Researcher: What surface of the target, L-rhamnose mutarotase from Devosia, does this 88-residue minibinder cover?

Target: MNWSSLKGSAFILRVKPGMAEEYEKRHDALWPEMSEALKAQGIVFYEIFLDIKTNRVFGHMIRDRHYDPDTPEPEIVLKWRRHMADVLEFEGDKPARDPLKRVFYLTA

Starting binder: SEANLSPREKRILEKLAEIARKGEAEGESPAAVSDKVFSVLRREAPSKESQSRVLRALIRRIVDANPNLLEAASIIYVFTAEKLERAQ

Predicted complex (target, then binder):
Amino acid sequence: MNWSSLKGSAFILRVKPGMAEEYEKRHDALWPEMSEALKAQGIVFYEIFLDIKTNRVFGHMIRDRHYDPDTPEPEIVLKWRRHMADVLEFEGDKPARDPLKRVFYLTA
Amino acid sequence: SEANLSPREKRILEKLAEIARKGEAEGESPAAVSDKVFSVLRREAPSKESQSRVLRALIRRIVDANPNLLEAASIIYVFTAEKLERAQ
Repeated sequence: MNWSSLKGSAFILRVKPGMAEEYEKRHDALWPEMSEALKAQGIVFYEIFLDIKTNRVFGHMIRDRHYDPDTPEPEIVLKWRRHMADVLEFEGDKPARDPLKRVFYLTA
Repeated sequence: SEANLSPREKRILEKLAEIARKGEAEGESPAAVSDKVFSVLRREAPSKESQSRVLRALIRRIVDANPNLLEAASIIYVFTAEKLERAQ
């Protein structure tokens, strides 16, 4: 693995009003096939933070390769999206996703 | 910083730095390097505080040497810290 090719990214999703607890519950029970699909897409680190006051989630992930968002998704990912459609705000057939810019970092 | 490390902690840091350098050069994943870092810290560092000081010093050294390694260093830190916490 080329360490300098690892790419961090961050984003916001929006949870529908009243669905924050369900969002968390479904991720606690993430399908094993979905976990394997995420790893197959090069994700080597992924964390999600939930802000219940604003119904936002903040995702931060690191991938070991470029991910083309226009690549057709595996069926398991499409099935997960449909499963989450009553929990997340969507734009078209995908969860509405706002990319975030890293503006600061500090090491230990 | 490294200036706050005991002589023993500095020796551990040098061992960890070599593990990281070799892991990067050989194309090991940061997760695999973290397993090795965890093993050394658990075995050789005399306290939880020493583990934390040395781990932070390692991460600082990696990123200071090359900021493009921030993502790899972050993985090493988070995975190692989590393993150390579970080992309590």

Modeller: It covers the target's N-terminal segment around Trp3, strand residues Phe45 and Ile62, and the C-terminal stretch from Arg102 to Ala108. Every structure here, and every gain, loss or lack of change in binding, is computed rather than measured.

Researcher: Binder Ile75, in helix 4, rests against target Phe45 and Ile62. Is I75L a stronger or weaker binder than the parent, meaning the best design so far?

Modeller: Neither; predicted binding is equivalent, so the parent stays. Leucine keeps both contacts, as suits a similar hydrophobic side chain.

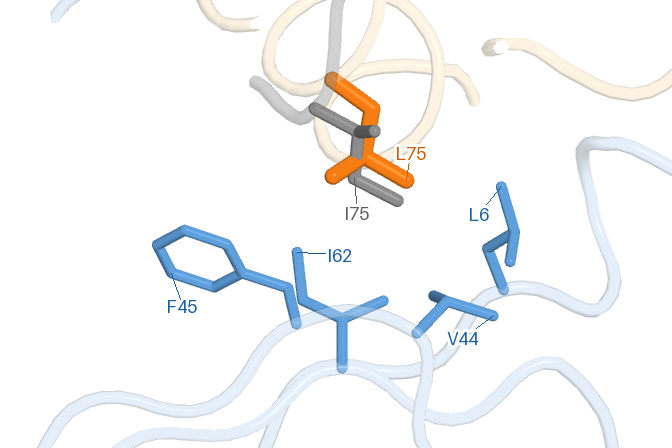
I75L near target Phe45 and Ile62, with the old side chain gray, the new one orange and target residues blue. These views use one predicted model apiece and draw its polar contacts as dashes; the description keeps to bonds found in a majority of the models.

Researcher: Binder Arg56, in helix 3, touches target Ala108. Is R56E worth pursuing?

Modeller: Not for predicted binding, which is about unchanged, so arginine stays. Glutamate makes no steady contact, suggesting that the original one contributes little.

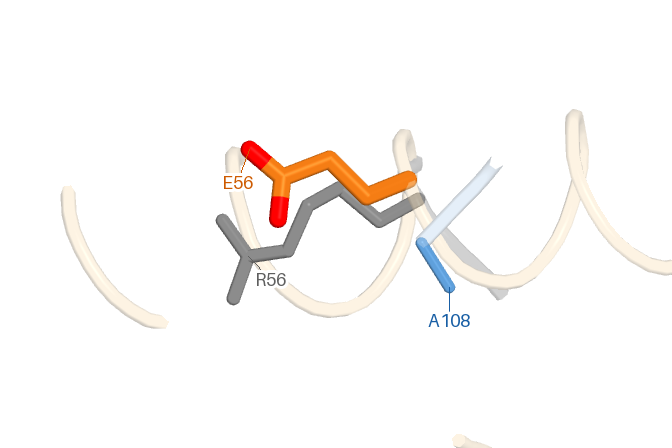
R56E beside target Ala108.

Researcher: Binder Ile59 in helix 3 grazes target Thr107; in helix 4, Ser74 has no steady partner and Phe79 meets target Phe45. After I59R, S74E and F79I, is binding more or less avid?

Modeller: More avid, by prediction, and this becomes the parent. Arg59 lies against target Thr107, Glu74 brushes target Tyr105, and Ile79 has no steady contact. Binder Val63 also reaches Tyr105. Better coverage of the C-terminal stretch may help, but no single edit can take the credit.

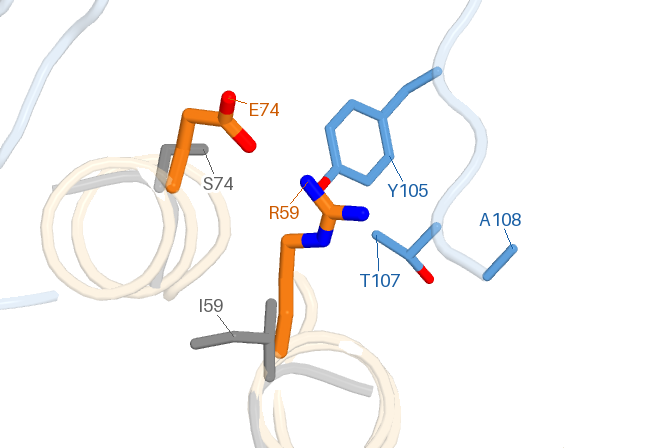
I59R and S74E with target Tyr105, Thr107 and Ala108.

Researcher: Binder Val78, in helix 4, contacts target Phe45. Does V78A hold on more tightly?

Modeller: Seemingly not; its predicted grip loosens, and valine stays. No reliable bound arrangement emerges, but alanine is probably too small to cover this hydrophobic patch.

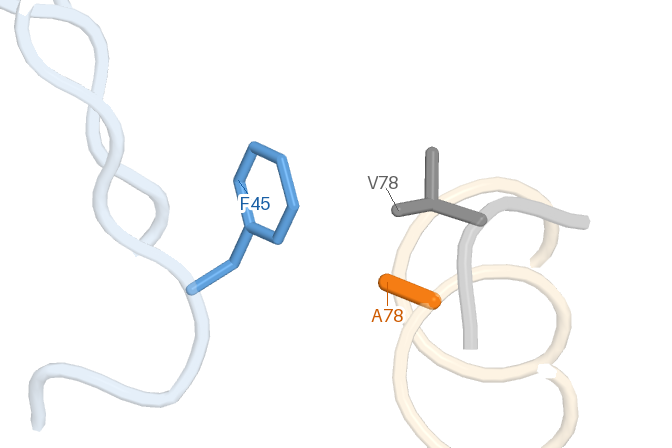
V78A beside target Phe45.

Researcher: Binder Leu70, in helix 4, leans on target Tyr105. Is L70I stronger or weaker?

Modeller: Stronger in the predictions, so it is carried forward. Isoleucine keeps Tyr105 and adds target Arg102. Elsewhere the binder gains contacts with target Gly8 and Val44 and loses one with Phe45. Branching nearer the backbone may adjust how the helix sits.

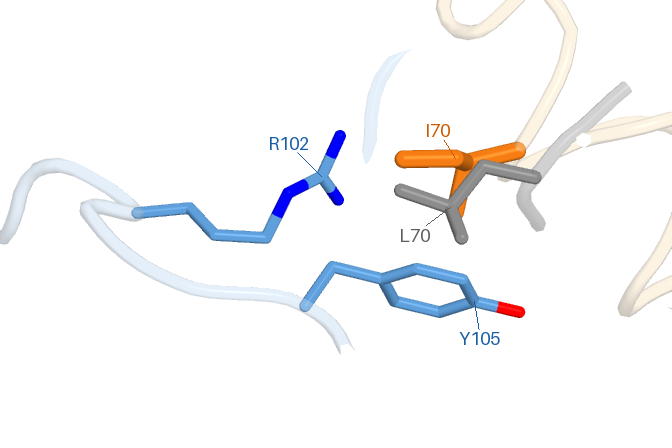
L70I with target Arg102 and Tyr105.

Researcher: Binder Ala20 in helix 1 grazes target Trp3, Arg59 now hydrogen-bonds to target Thr107, and loop residue Asn68 skims target Trp3, Ser4 and Lys7. Are A20P, R59G and N68H together worth pursuing?

Modeller: No, predicted binding is far worse, and the parent stays. The binder cannot be placed confidently. Proline and glycine may destabilize their helices, and glycine cannot make the side-chain hydrogen bond, though the effects are inseparable.

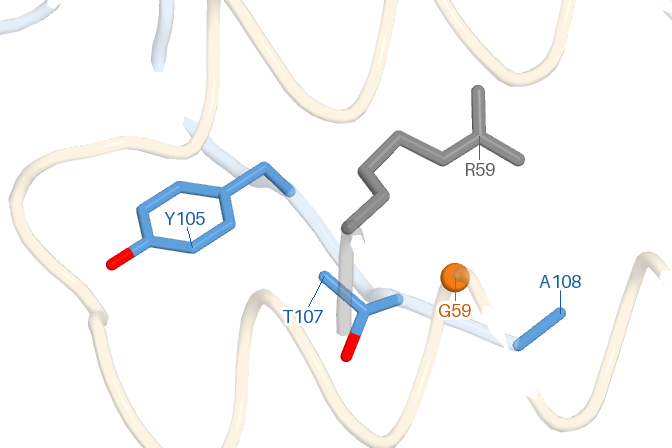
R59G near target Tyr105, Thr107 and Ala108.

Researcher: Binder loop residue Leu69 covers target Trp3 and Ser4, Ala72 in helix 4 also meets Trp3, and Ile75 now touches target Ile62 and Asp64. After L69Y, A72M and I75Q, is binding more or less avid?

Modeller: Far less avid, as modelled, so none is kept. Tyr69 retains its partners, Met72 spreads over target Met1, Trp3 and Leu6, and Gln75 shifts to Leu6. Binder Ser29 and Pro30 lose their N-terminal contacts. Crowding around Trp3, polarity at binder position 75, or both may be responsible.

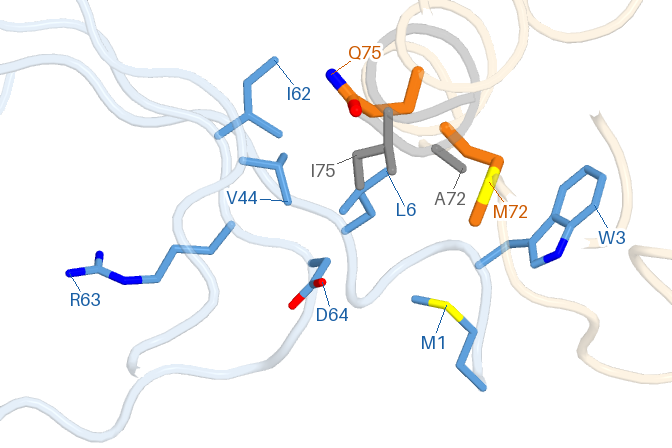
I75Q and A72M with target Met1, Trp3, Leu6, Ile62 and Asp64.

Researcher: Binder Glu71, in helix 4, lies along target Leu6 to Gly8, hydrogen-bonds to the Gly8 backbone and forms a salt bridge with target Arg102. Binder Ile75 meets target Ile62 and Asp64, and Val78 now meets target Val44. Do E71T, I75H and V78W tighten the hold?

Modeller: Seemingly not; the predicted grip loosens greatly, and the parent stays. With no dependable complex, I can only infer that threonine forfeits the salt bridge and the rings may fit poorly.

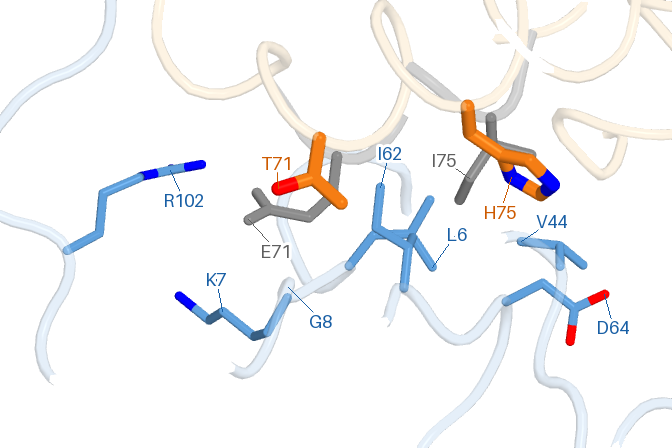
E71T and I75H with target Gly8, Ile62, Asp64 and Arg102.

Researcher: E71D alone shortens that link to target Gly8 and Arg102. Is it a stronger binder or a weaker one?

Modeller: A weaker one, by prediction, so it is set aside. Aspartate keeps the hydrogen bond and salt bridge but packs less against Gly8, and binder Ile70 loses Arg102. The shorter reach may suit this parent less well.

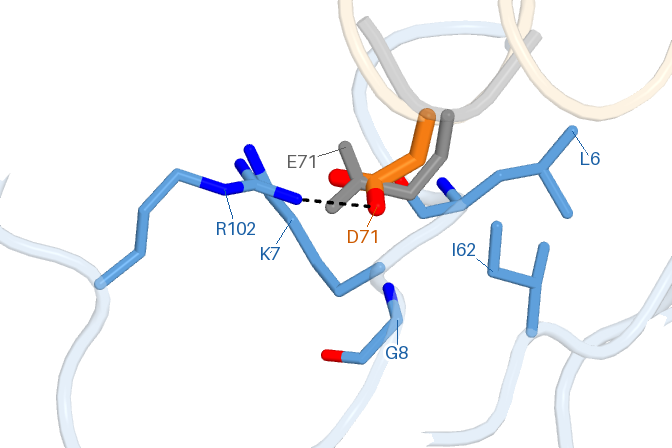
E71D with target Leu6, Lys7, Gly8 and Arg102.

Researcher: Binder Pro30, in helix 2, sits against target Trp3 and Leu6. Is P30Q worth pursuing?

Modeller: No, it is predicted to bind far worse and is dropped. Glutamine keeps both partners, but contacts elsewhere with target Met1, Gly8 and Val44 are lost. A polar amide may be unwelcome in these hydrophobic surroundings.

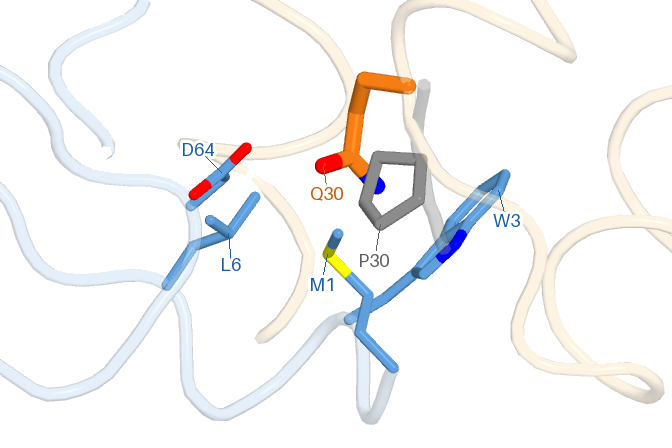
P30Q near target Met1, Trp3, Leu6 and Asp64.

Researcher: Binder Glu74 now touches target Ile62 and hydrogen-bonds to target Tyr105. After E74M, is binding more or less avid?

Modeller: Far less avid in the predictions, so glutamate stays. No trustworthy placement results. Methionine cannot replace the carboxylate's hydrogen bond, which probably matters here.

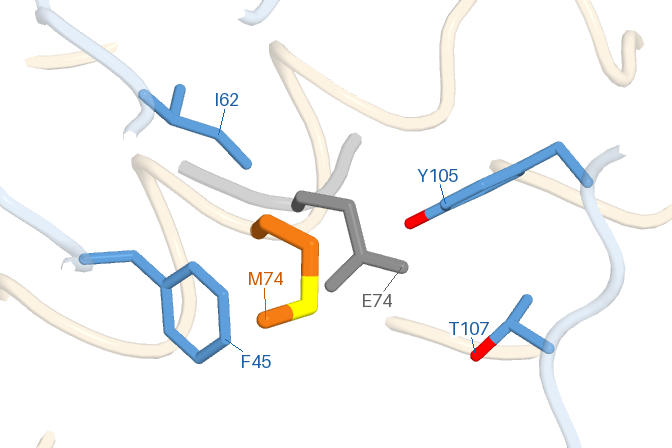
E74M with target Phe45, Ile62, Tyr105 and Thr107.

Researcher: P30W, E71F and I75Y replace the binder's partners for target Trp3 and Leu6, Gly8 and Arg102, and Ile62 and Asp64, respectively. Does this design hold on more tightly?

Modeller: Seemingly not; its computed grip is far looser, and the parent stays. Its bound position is uncertain. Aromatic bulk may crowd the interface, and phenylalanine cannot form the salt bridge.

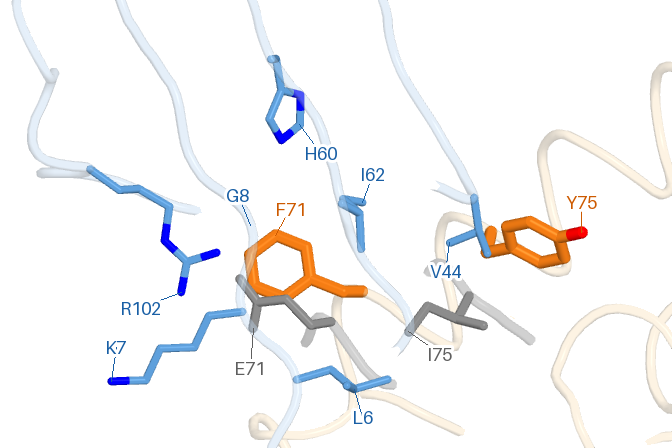
E71F and I75Y near target Leu6, Gly8, Val44, Ile62 and Arg102.

Researcher: Binder Ala31 in helix 2 grazes target Asp64, Arg59 bonds to target Thr107, and Leu69 covers target Trp3 and Ser4. Do A31H, R59T and L69S make a stronger or weaker binder?

Modeller: A far weaker one, as modelled, so none is kept. His31 hydrogen-bonds to the backbone of target Val44, but Thr59 has no steady partner and Ser69 keeps only Trp3. Contacts elsewhere with target Lys7, Arg102 and Tyr105 also go, plausibly outweighing new ones with Phe45 and Ala108.

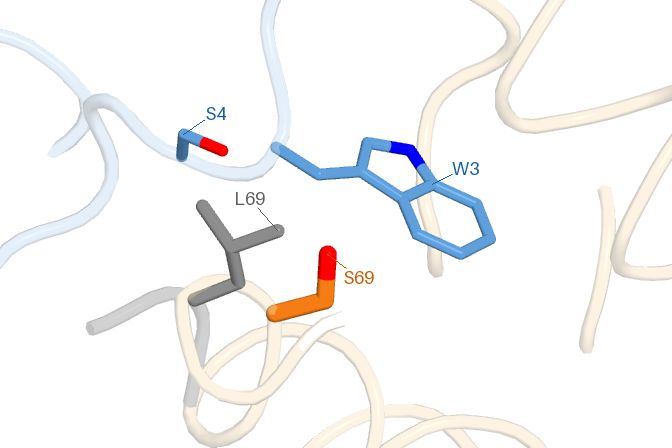
L69S beside target Trp3 and Ser4.

Researcher: Binder Val78 rests on target Val44. Is V78L worth pursuing?

Modeller: Yes, predicted binding is better, and it becomes the parent. Leucine reaches target Phe45 instead. Together with the alanine result, this suggests that the patch rewards a longer aliphatic side chain.

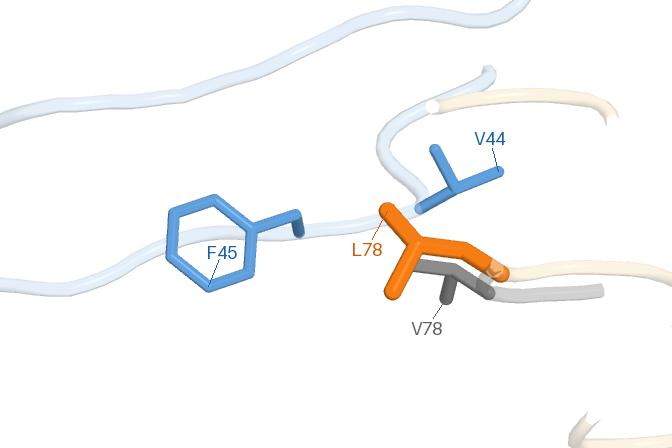
V78L with target Val44 and Phe45.

Researcher: Binder Pro30 still meets target Trp3 and Leu6, Glu71 spans target Leu6 to Gly8 and Arg102, and Ile75 touches target Ile62 and Asp64. After P30L, E71D and I75V, is binding more or less avid?

Modeller: More avid, by prediction, and all are carried forward. Leu30 contacts target Met1, Trp3 and Asp64, Asp71 keeps the hydrogen bond and salt bridge, and Val75 meets target Val44 and Asp64. Since E71D alone is unfavorable in an earlier parent, the altered packing may accommodate or outweigh it.

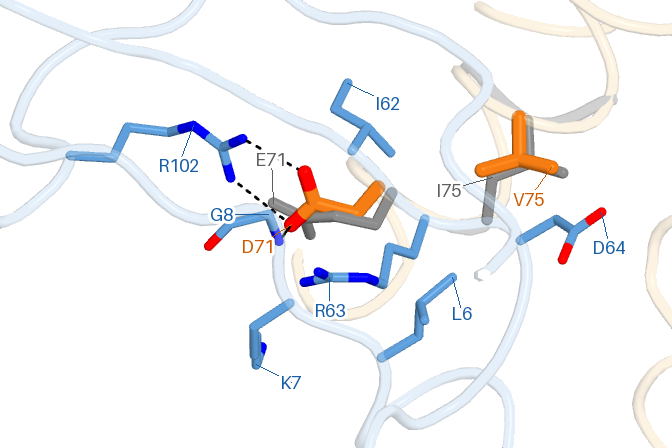
E71D and I75V with target Lys7, Gly8, Ile62, Asp64 and Arg102.

Researcher: Binder loop residue Gly27 forms a backbone-to-backbone hydrogen bond with target Met1. Does G27P hold on more tightly?

Modeller: Seemingly not; its modelled grip loosens, so glycine stays. Proline touches Met1 but loses the bond, perhaps because its ring constrains the loop.

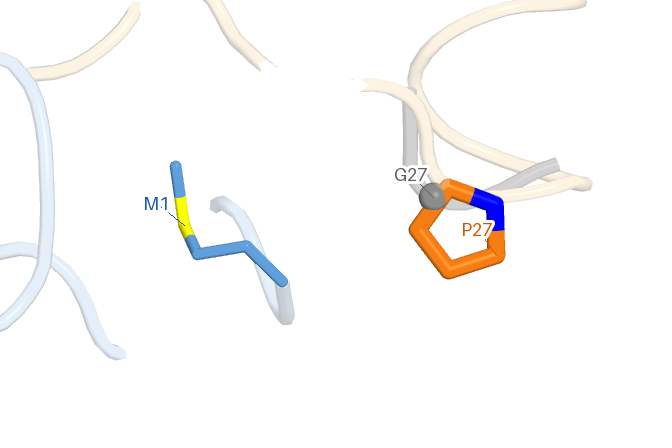
G27P beside target Met1.

Researcher: Binder Val33, in helix 2, touches target Trp3. Is V33A stronger or weaker?

Modeller: Neither; predicted binding is equivalent, and valine stays. Alanine still reaches Trp3, so the extra bulk appears dispensable.

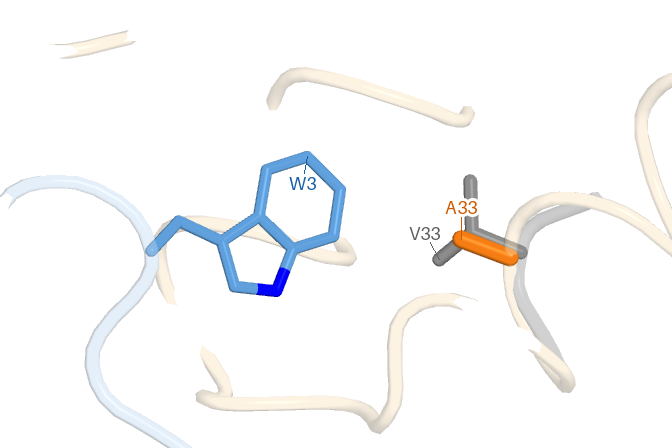
V33A beside target Trp3.

Researcher: Binder Leu30 contacts target Met1, Trp3 and Asp64, Asp71 engages target Lys7, Gly8 and Arg102, and Glu74 bonds to target Tyr105. Are L30P, D71E and E74Q together worth pursuing?

Modeller: No, predicted binding is far worse, and the parent stays. Pro30 and Glu71 recover their earlier contacts, but Gln74 loses Tyr105 and only brushes target Ile62. That echoes E74M, although the reversions may also contribute.

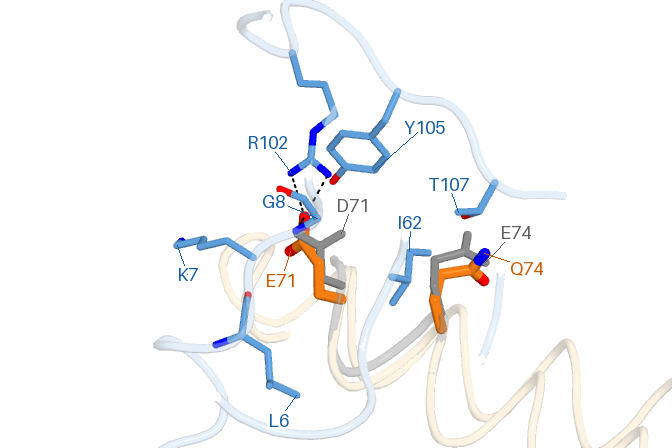
D71E and E74Q with target Gly8, Ile62, Arg102 and Tyr105.

Researcher: Which design is best overall?

Modeller: The one carrying P30L, I59R, L70I, E71D, S74E, I75V, V78L and F79I. It is predicted to bind far better than the start, with a confidently modelled interface.

Final binder: SEANLSPREKRILEKLAEIARKGEAEGESLAAVSDKVFSVLRREAPSKESQSRVLRALRRRIVDANPNLIDAAEVIYLITAEKLERAQ

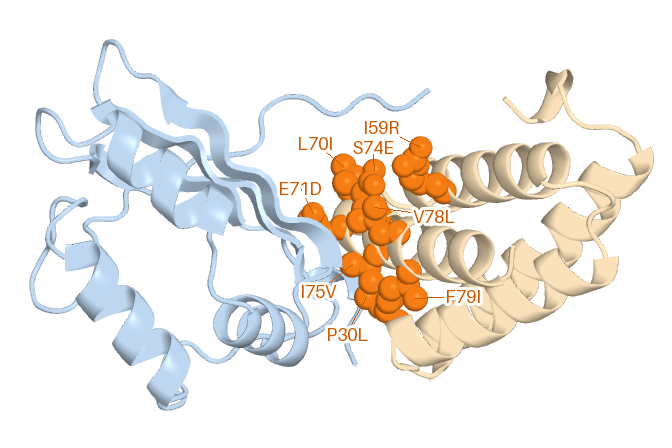
The final complex, with the target pale blue, the binder pale orange and side chains that differ from the start as orange spheres.

Researcher: What does this target want from a binder?

Modeller: The predictions favor a hydrophobic cradle for target Trp3, built from binder Leu30, Leu69, Ala72, Ile76 and valine or alanine at 33, with binder Gly27 bonding to target Met1. They favor acidic side chains at binder 71, for target Gly8 and Arg102, and at 74, for target Tyr105. Binder Ile70 and Val63 also cover that tyrosine, while Arg59 meets target Thr107. Aliphatic side chains at binder 75, 78 and 79 suit target Val44 and Phe45, especially leucine at 78.

They disfavor proline at binder 27, glutamine at 30, alanine at 78 and losing the carboxylate at 74. Bulky aromatics at 71 and 75 and helix-breaking residues at 20 and 59 also look unfavorable, though that evidence comes only from combined edits.